The target is a Mut7-C RNase domain-containing protein from unclassified Candidatus Omnitrophota. Its binding site is a largely hydrophobic helix face, bordered by a loop rich in charged residues.

Target sequence: MVKFILTKELGRLARWLRILGFDTYYYTSDNMGTLIIYALRENRVIVTRRKRVDDMKVVVVETNDVRSQIRELVEKLKLKIDESLMFSRCVICNEPLEKVDKEEIRGKVPEYVYISQQEFYRCSSCQRLYWQGSHWGNVKEILKKVLAGNVYS

The starting design is an 80-residue minibinder that meets this site mainly through two helices.

Starting sequence: MLSPEEAQRRRRANARESFELLRELFPESERRRVARIAVKANRQLGGSPEAVRDQAEVFEEMLEELRTGRPSPSALAARR

This is the structural model for those sequences.
């Protein structure tokens, strides 16, 4: 599965790529040498608004909105979007989510969520909790529109 | 805002930081190759001629330090 490293101006794109299930390193430092070293070691595609780079996998995104940028990535990289991997990563930490026992999260979510939901997930790094019917519903509809408009999805 | 000297010290500090990561993540047999690729990529990503030159100098100095086991006078001065 493709792994990404994004330059700091692409923070929104990084979050959406994580929603799509891609391992996405959002690099916010000005030290581009370090970005390059991470990209080489971890086999990450560099995504940036800057110039193409020889000997490395780089996608230069030319549009300003995230939906168009996702289309650029899908087209230029021939990405296959695996719907089973959507919402499997913490959008903040980029860590894979872990399924947790419902009893372990008693009192940590609103009571109506606890009663109505059966499956809960947690980021081991930041401890953020996720469940179906959190804020992911609207995002899922937007992504379906983007993916349905692309032969490569 | 920064004097030329302060700007160069910052560029060289950044290069040392990235080399330490390169050293940590790549075996000795790969480090020179990866260093060359990284310098080329920095230029192509829009690194200034000064930044690319300083990076190349730091990388070469630190590769030599690893080979000999001794810090260079230039490397010691650059850590200030």

The target helix spans M32 to R41, just after N31, and the loop spans R50 to M56. All structures and effects here are computed by a predictive model, not measured. Each mutant is compared with the parent sequence, the best design so far.

## Mutant 1: N14->T

Binder N14, in helix 1, rests against target N31 and makes a backbone hydrogen bond to it. My budget covers only mutants expected to improve binding. Does N14->T qualify?

Prediction: It doesn't; modelled binding is flat, and the parent sequence stays. Threonine keeps both contacts, probably because a backbone bond needs no particular side chain. Binder S18 gains hydrogen bonds without evident benefit.

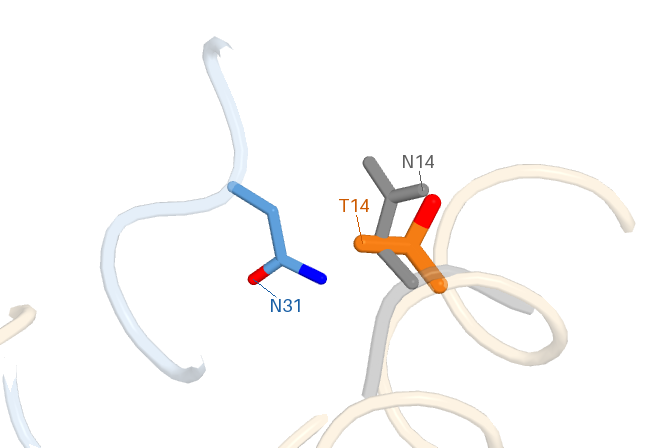
N14->T beside target N31, with the old side chain gray, the new one orange and the target blue. Here and below, any dashes link polar atoms that lie close in one sampled model; the text goes by what most predictions agree on, which may be fewer bonds.

## Mutant 2: S18->D

Binder S18, in helix 1, lies against target G33 and T34. What is the verdict on S18->D?

Prediction: Strongly detrimental. Aspartate hydrogen-bonds to target N31 and T34, but binder N14 and L22 lose their contacts with target N31 and I37, respectively. A larger, charged group probably fits poorly this close to the target helix.

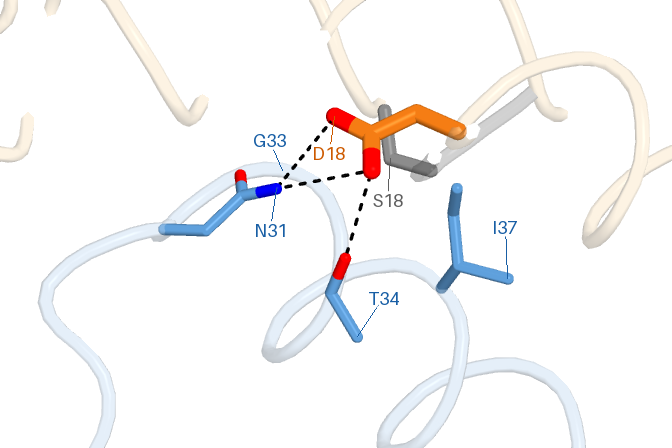
S18->D with target N31, G33, T34 and I37.

## Mutant 3: N42->T

Binder N42, in helix 2, only grazes target M32 and I36. Is the N42->T mutant predicted to bind more tightly or more loosely than the parent sequence?

Prediction: More tightly, so it becomes the parent sequence. Threonine just brushes target G33 and I36, while binder S18 gains hydrogen bonds to target N31 and T34. A compact residue less polar than asparagine may suit this hydrophobic patch.

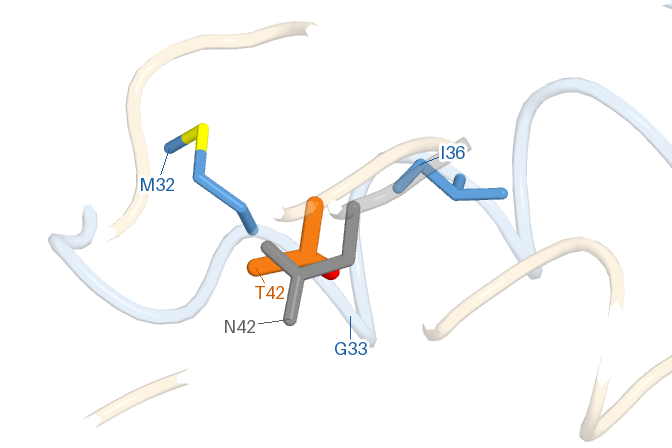
N42->T with target M32, G33 and I36.

## Mutant 4: N14->D

Binder N14 still touches target N31 and bonds to it through the backbone. How would N14->D change the interaction?

Prediction: It likely wouldn't change it, and the mutation is not kept. Aspartate preserves both contacts, as threonine does, again suggesting a tolerant position.

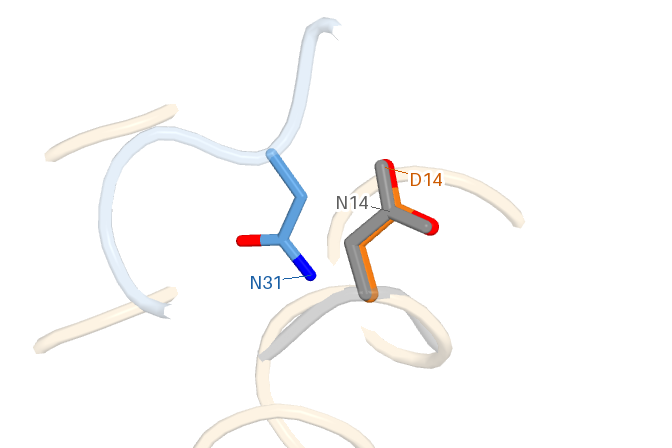
N14->D beside target N31.

## Mutant 5: A38->L/K40->R

In the parent sequence's helix 2, A38 lightly touches target I36, and binder K40 skims target D54 and D55. Will A38->L/K40->R let the binder engage the target more strongly?

Prediction: No, much less strongly in the model. Leucine meets target I36 and I37, and arginine forms a salt bridge with target D55, but binder L22 loses target I37. The new leucine may crowd it out, though neither mutation is tested alone.

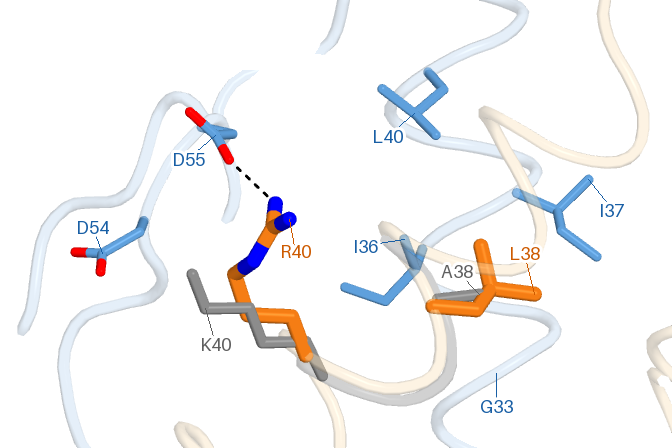
A38->L/K40->R with target residues including I36, I37, D54 and D55.

## Mutant 6: E17->P/Q44->K

Binder E17, in helix 1, grazes target N31. Binder Q44, in helix 2, lies against target V53 and D54, hydrogen-bonding to the latter's side chain and backbone. Does E17->P/Q44->K earn a place in a budget reserved for predicted improvements?

Prediction: It doesn't; computed binding goes down. Lysine contacts target K51 and V53, with a backbone bond to the former, but gives up target D54. Proline makes no stable contact. The lost hydrogen bonds, proline's tendency to disrupt helices, or both could be responsible.

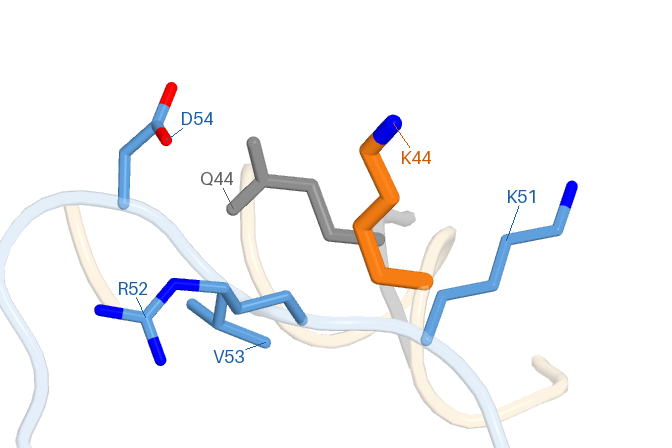
Q44->K with target K51, R52, V53 and D54.

## Mutant 7: L22->Y

Binder L22, in helix 1, sits against target I37. What is the verdict on L22->Y?

Prediction: Highly detrimental. The model cannot place the binder reliably, so there are no new contacts to interpret. Tyrosine's ring may be too bulky for the space leucine occupies.

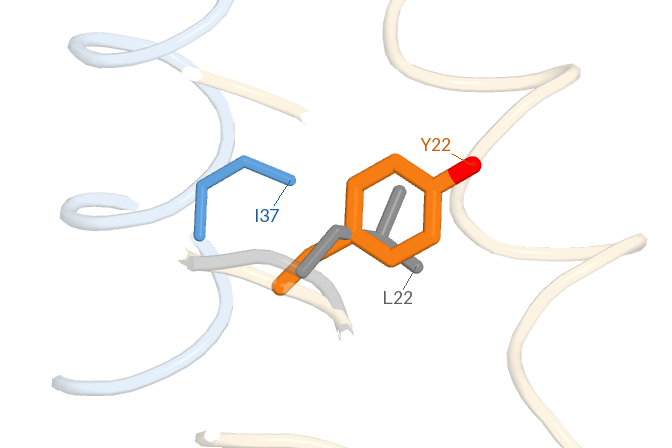
L22->Y beside target I37.

## Mutant 8: S18->L/L45->F

Binder S18 touches target G33 and hydrogen-bonds to target N31 and T34. Binder L45, in helix 2, nestles against target I36 and V53. Relative to the parent sequence, should we expect S18->L/L45->F to be a tighter or a looser binder?

Prediction: Far looser, with no dependable bound arrangement. Leucine cannot make serine's side-chain hydrogen bonds, and either larger residue could cause crowding, but their effects cannot be separated.

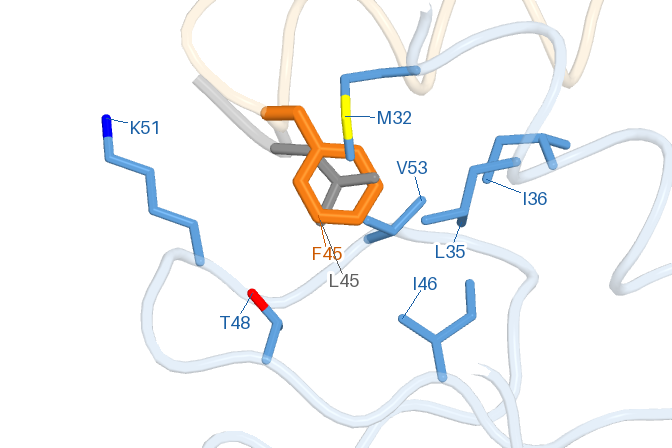
L45->F with target residues including M32, I36 and V53.

## Mutant 9: N14->S/T42->V

Binder N14 contacts target N31, including through a backbone bond, while binder T42 brushes target G33 and I36. How would N14->S/T42->V change the interaction?

Prediction: It is expected to strengthen it, and both mutations enter the parent sequence. Serine hydrogen-bonds to target N31, and valine settles against target I36. Binder S18, L45 and F59 gain packing against target T34, M32 and G33, respectively, though binder L21 loses target I37. The pair may seat the binder more snugly, but neither mutation can take sole credit.

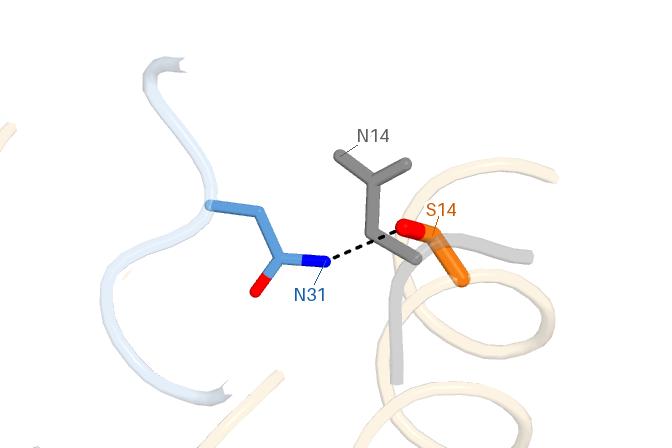
N14->S beside target N31.

## Mutant 10: V42->A

Binder V42 now rests on target I36. Will V42->A let the binder engage the target more strongly?

Prediction: No, about as strongly in the model, so valine stays. Alanine touches target M32 instead, and binder A38 takes up target I36. Other contacts come and go, suggesting that neighbours can compensate for a smaller residue here.

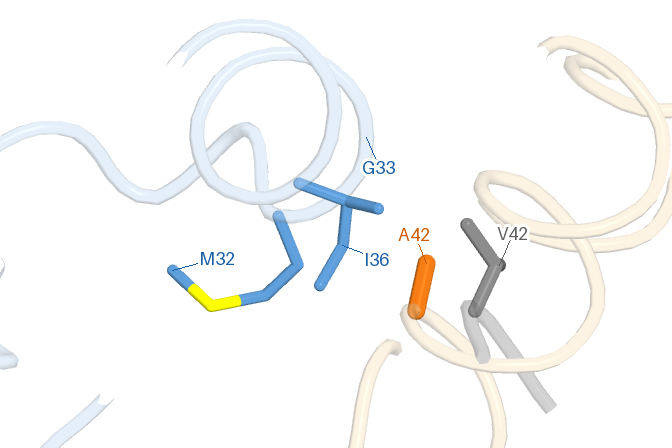
V42->A with target M32, G33 and I36.

## Mutant 11: L22->W

In the current parent sequence, L22 makes only glancing contact with target I37. If I can afford only predicted gains in binding, does L22->W qualify?

Prediction: It doesn't; modelled binding falls sharply. Tryptophan does lie against target I37, while binder L45 loses contact with target R50. These changes hardly explain so large a drop, but the tyrosine result also suggests that large rings fit badly here.

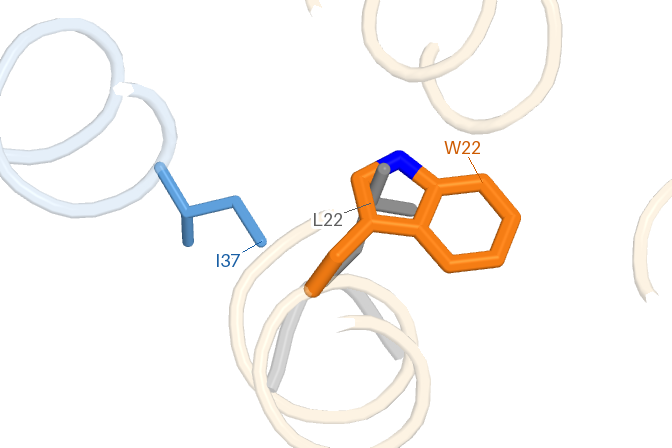
L22->W beside target I37.

## Mutant 12: S18->F/F19->G

Binder S18 hydrogen-bonds to target N31 and T34 and lies against target G33 and T34. Its helix 1 neighbour F19 grazes target I37. What is the verdict on S18->F/F19->G?

Prediction: Severely detrimental. The binder shifts, with the new phenylalanine against target G33 and I37 and glycine making no lasting contact. Binder S14 and L25 lose their hydrogen bonds to target N31 and R41, respectively. The ring may displace helix 1, and glycine may also destabilize it.

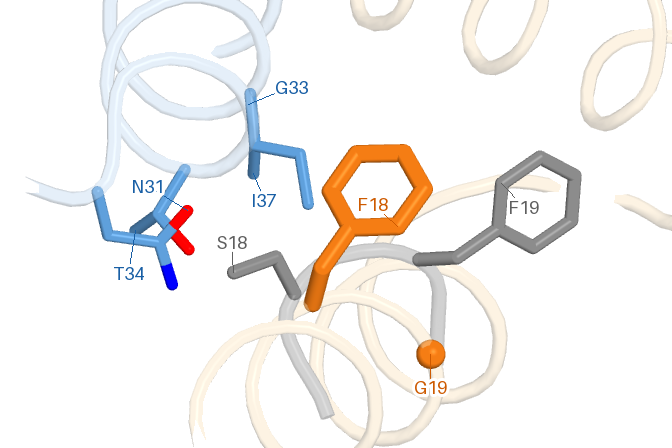
S18->F/F19->G with target N31, G33, T34 and I37.

## Mutant 13: I37->W/V42->W

In helix 2, binder I37 contacts target L40 and M56, and binder V42 contacts target I36. Is I37->W/V42->W a tighter or a looser predicted binder than the parent sequence?

Prediction: Much looser. Binder W37 keeps target L40 but loses M56, while binder W42 spans target M32 and I36. Binder S14 and S18 lose hydrogen bonds to the target. Added bulk at either position may push helix 1 out of place.

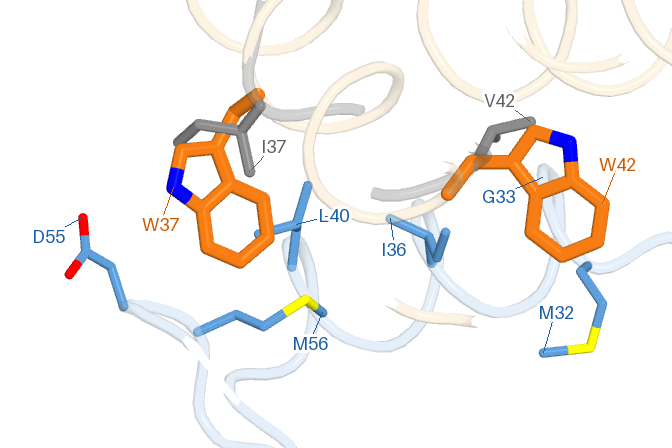
I37->W/V42->W with target residues including M32, I36, L40 and M56.

## Mutant 14: L25->V/A41->F/G47->W

Binder L25, in helix 1, touches target Y38 and R41, with a backbone bond to the arginine. Binder A41, in helix 2, sits on target I36, and binder G47, in a loop, skims target R50. How would L25->V/A41->F/G47->W change the interaction?

Prediction: It would greatly weaken the modelled interaction. Valine retains only packing against target R41, phenylalanine meets target I36 and D55, and tryptophan reaches target M32. Binder Q44 and L45 lose contacts with target D54 and V53, respectively. Phenylalanine may wedge helix 2 away from the target loop, although the other mutations could contribute.

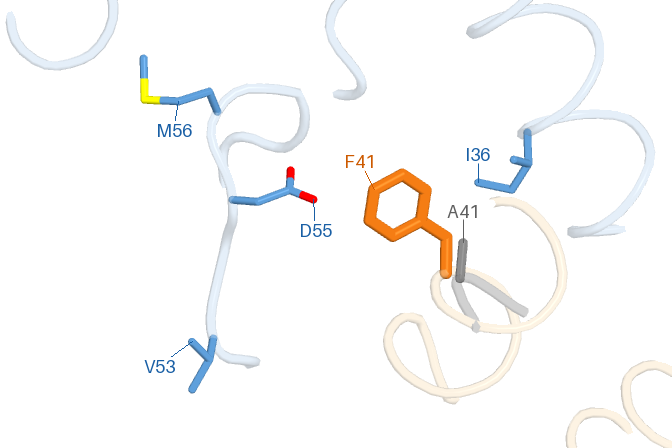
A41->F with target I36, V53, D55 and M56.

## Mutant 15: L25->G/V42->T/G47->V

Binder L25 contacts target Y38 and R41, binder V42 rests on target I36, and binder G47 grazes target R50. Will L25->G/V42->T/G47->V let the binder engage the target more strongly?

Prediction: Yes, more strongly in the model, and all three mutations are kept. Valine lies against target M32, while glycine and threonine touch the target only lightly. Binder L21 now supplies a backbone bond to target R41. The new contacts may outweigh the losses, which include binder I37's contact with target L40, but no mutation's share is isolated.

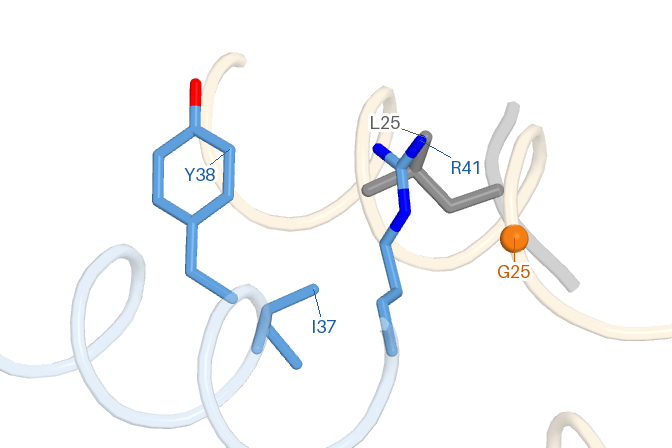
L25->G with target I37, Y38 and R41.

## Mutant 16: L21->G/L22->Q

In helix 1, binder L21 lies against target T34 and Y38 and bonds to target R41, while binder L22 covers target I37. With a budget only for expected improvements, does L21->G/L22->Q qualify?

Prediction: It doesn't; computed binding drops steeply, and the binder's placement becomes uncertain. Replacing both leucines probably strips helix 1 of much of its hydrophobic contact surface.

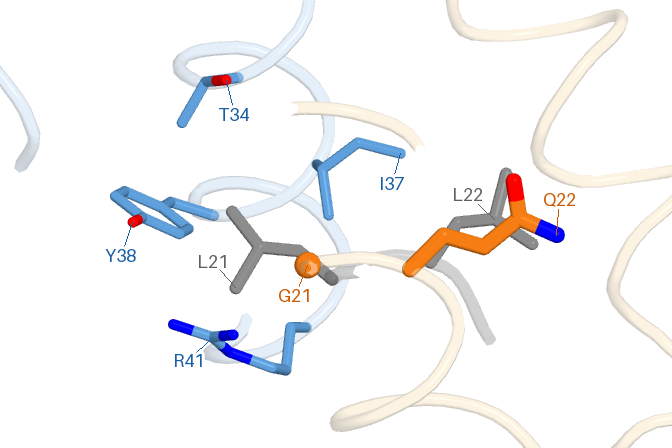
L21->G/L22->Q with target T34, I37, Y38 and R41.

## What the target wants

The best design is mutant 15, which differs from the start by N14->S/L25->G/N42->T/G47->V. Its predicted binding is far better than the starting design's, and its interface is modelled with confidence.

Final sequence: MLSPEEAQRRRRASARESFELLREGFPESERRRVARIAVKATRQLGVSPEAVRDQAEVFEEMLEELRTGRPSPSALAARR

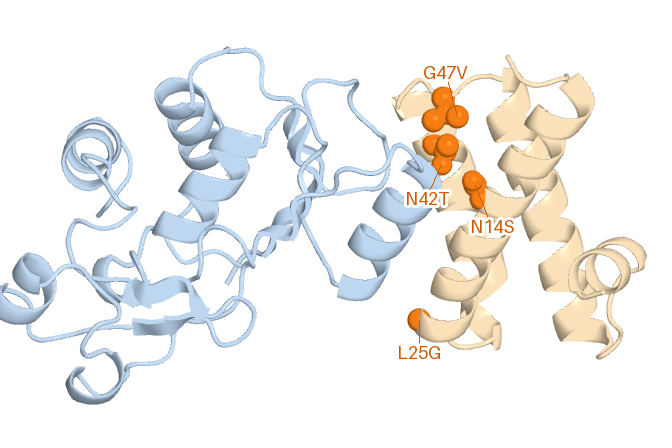
The final complex, with the target pale blue, the binder pale orange and side chains that differ from the start as orange spheres.

Along the binder's helix 1, the predictions favor a small hydrogen-bonding serine at position 18, facing target N31 and T34. They also favor leucines at 21 and 22, against target T34, Y38 and I37. Just beyond, binder F26 covers target L40 and R41, though no mutant tests it.

Along helix 2, the favored design places binder I37 on target M56, binder A41 on target I36, and binder L45 among target M32, I36 and V53, with binder V47 also reaching M32. Polar residues meet the loop's acidic side chains: binder K40 pairs with target D55, and binder Q44 hydrogen-bonds to target D54. These positions change only in combinations, so their individual preferences are less certain. Binder position 42 does well with compact threonine, valine or alanine, position 14 accepts several small polar residues, and position 25 can be glycine, at least alongside the final mutations.

The predictions argue most directly against aspartate at binder position 18 and large aromatic rings at 22. Combined mutations also caution against extra bulk at 18 or along helix 2's contact face, proline within helix 1, and removal of the paired leucines. Overall, they favor compact side chains that add contact while leaving both helices seated on the target.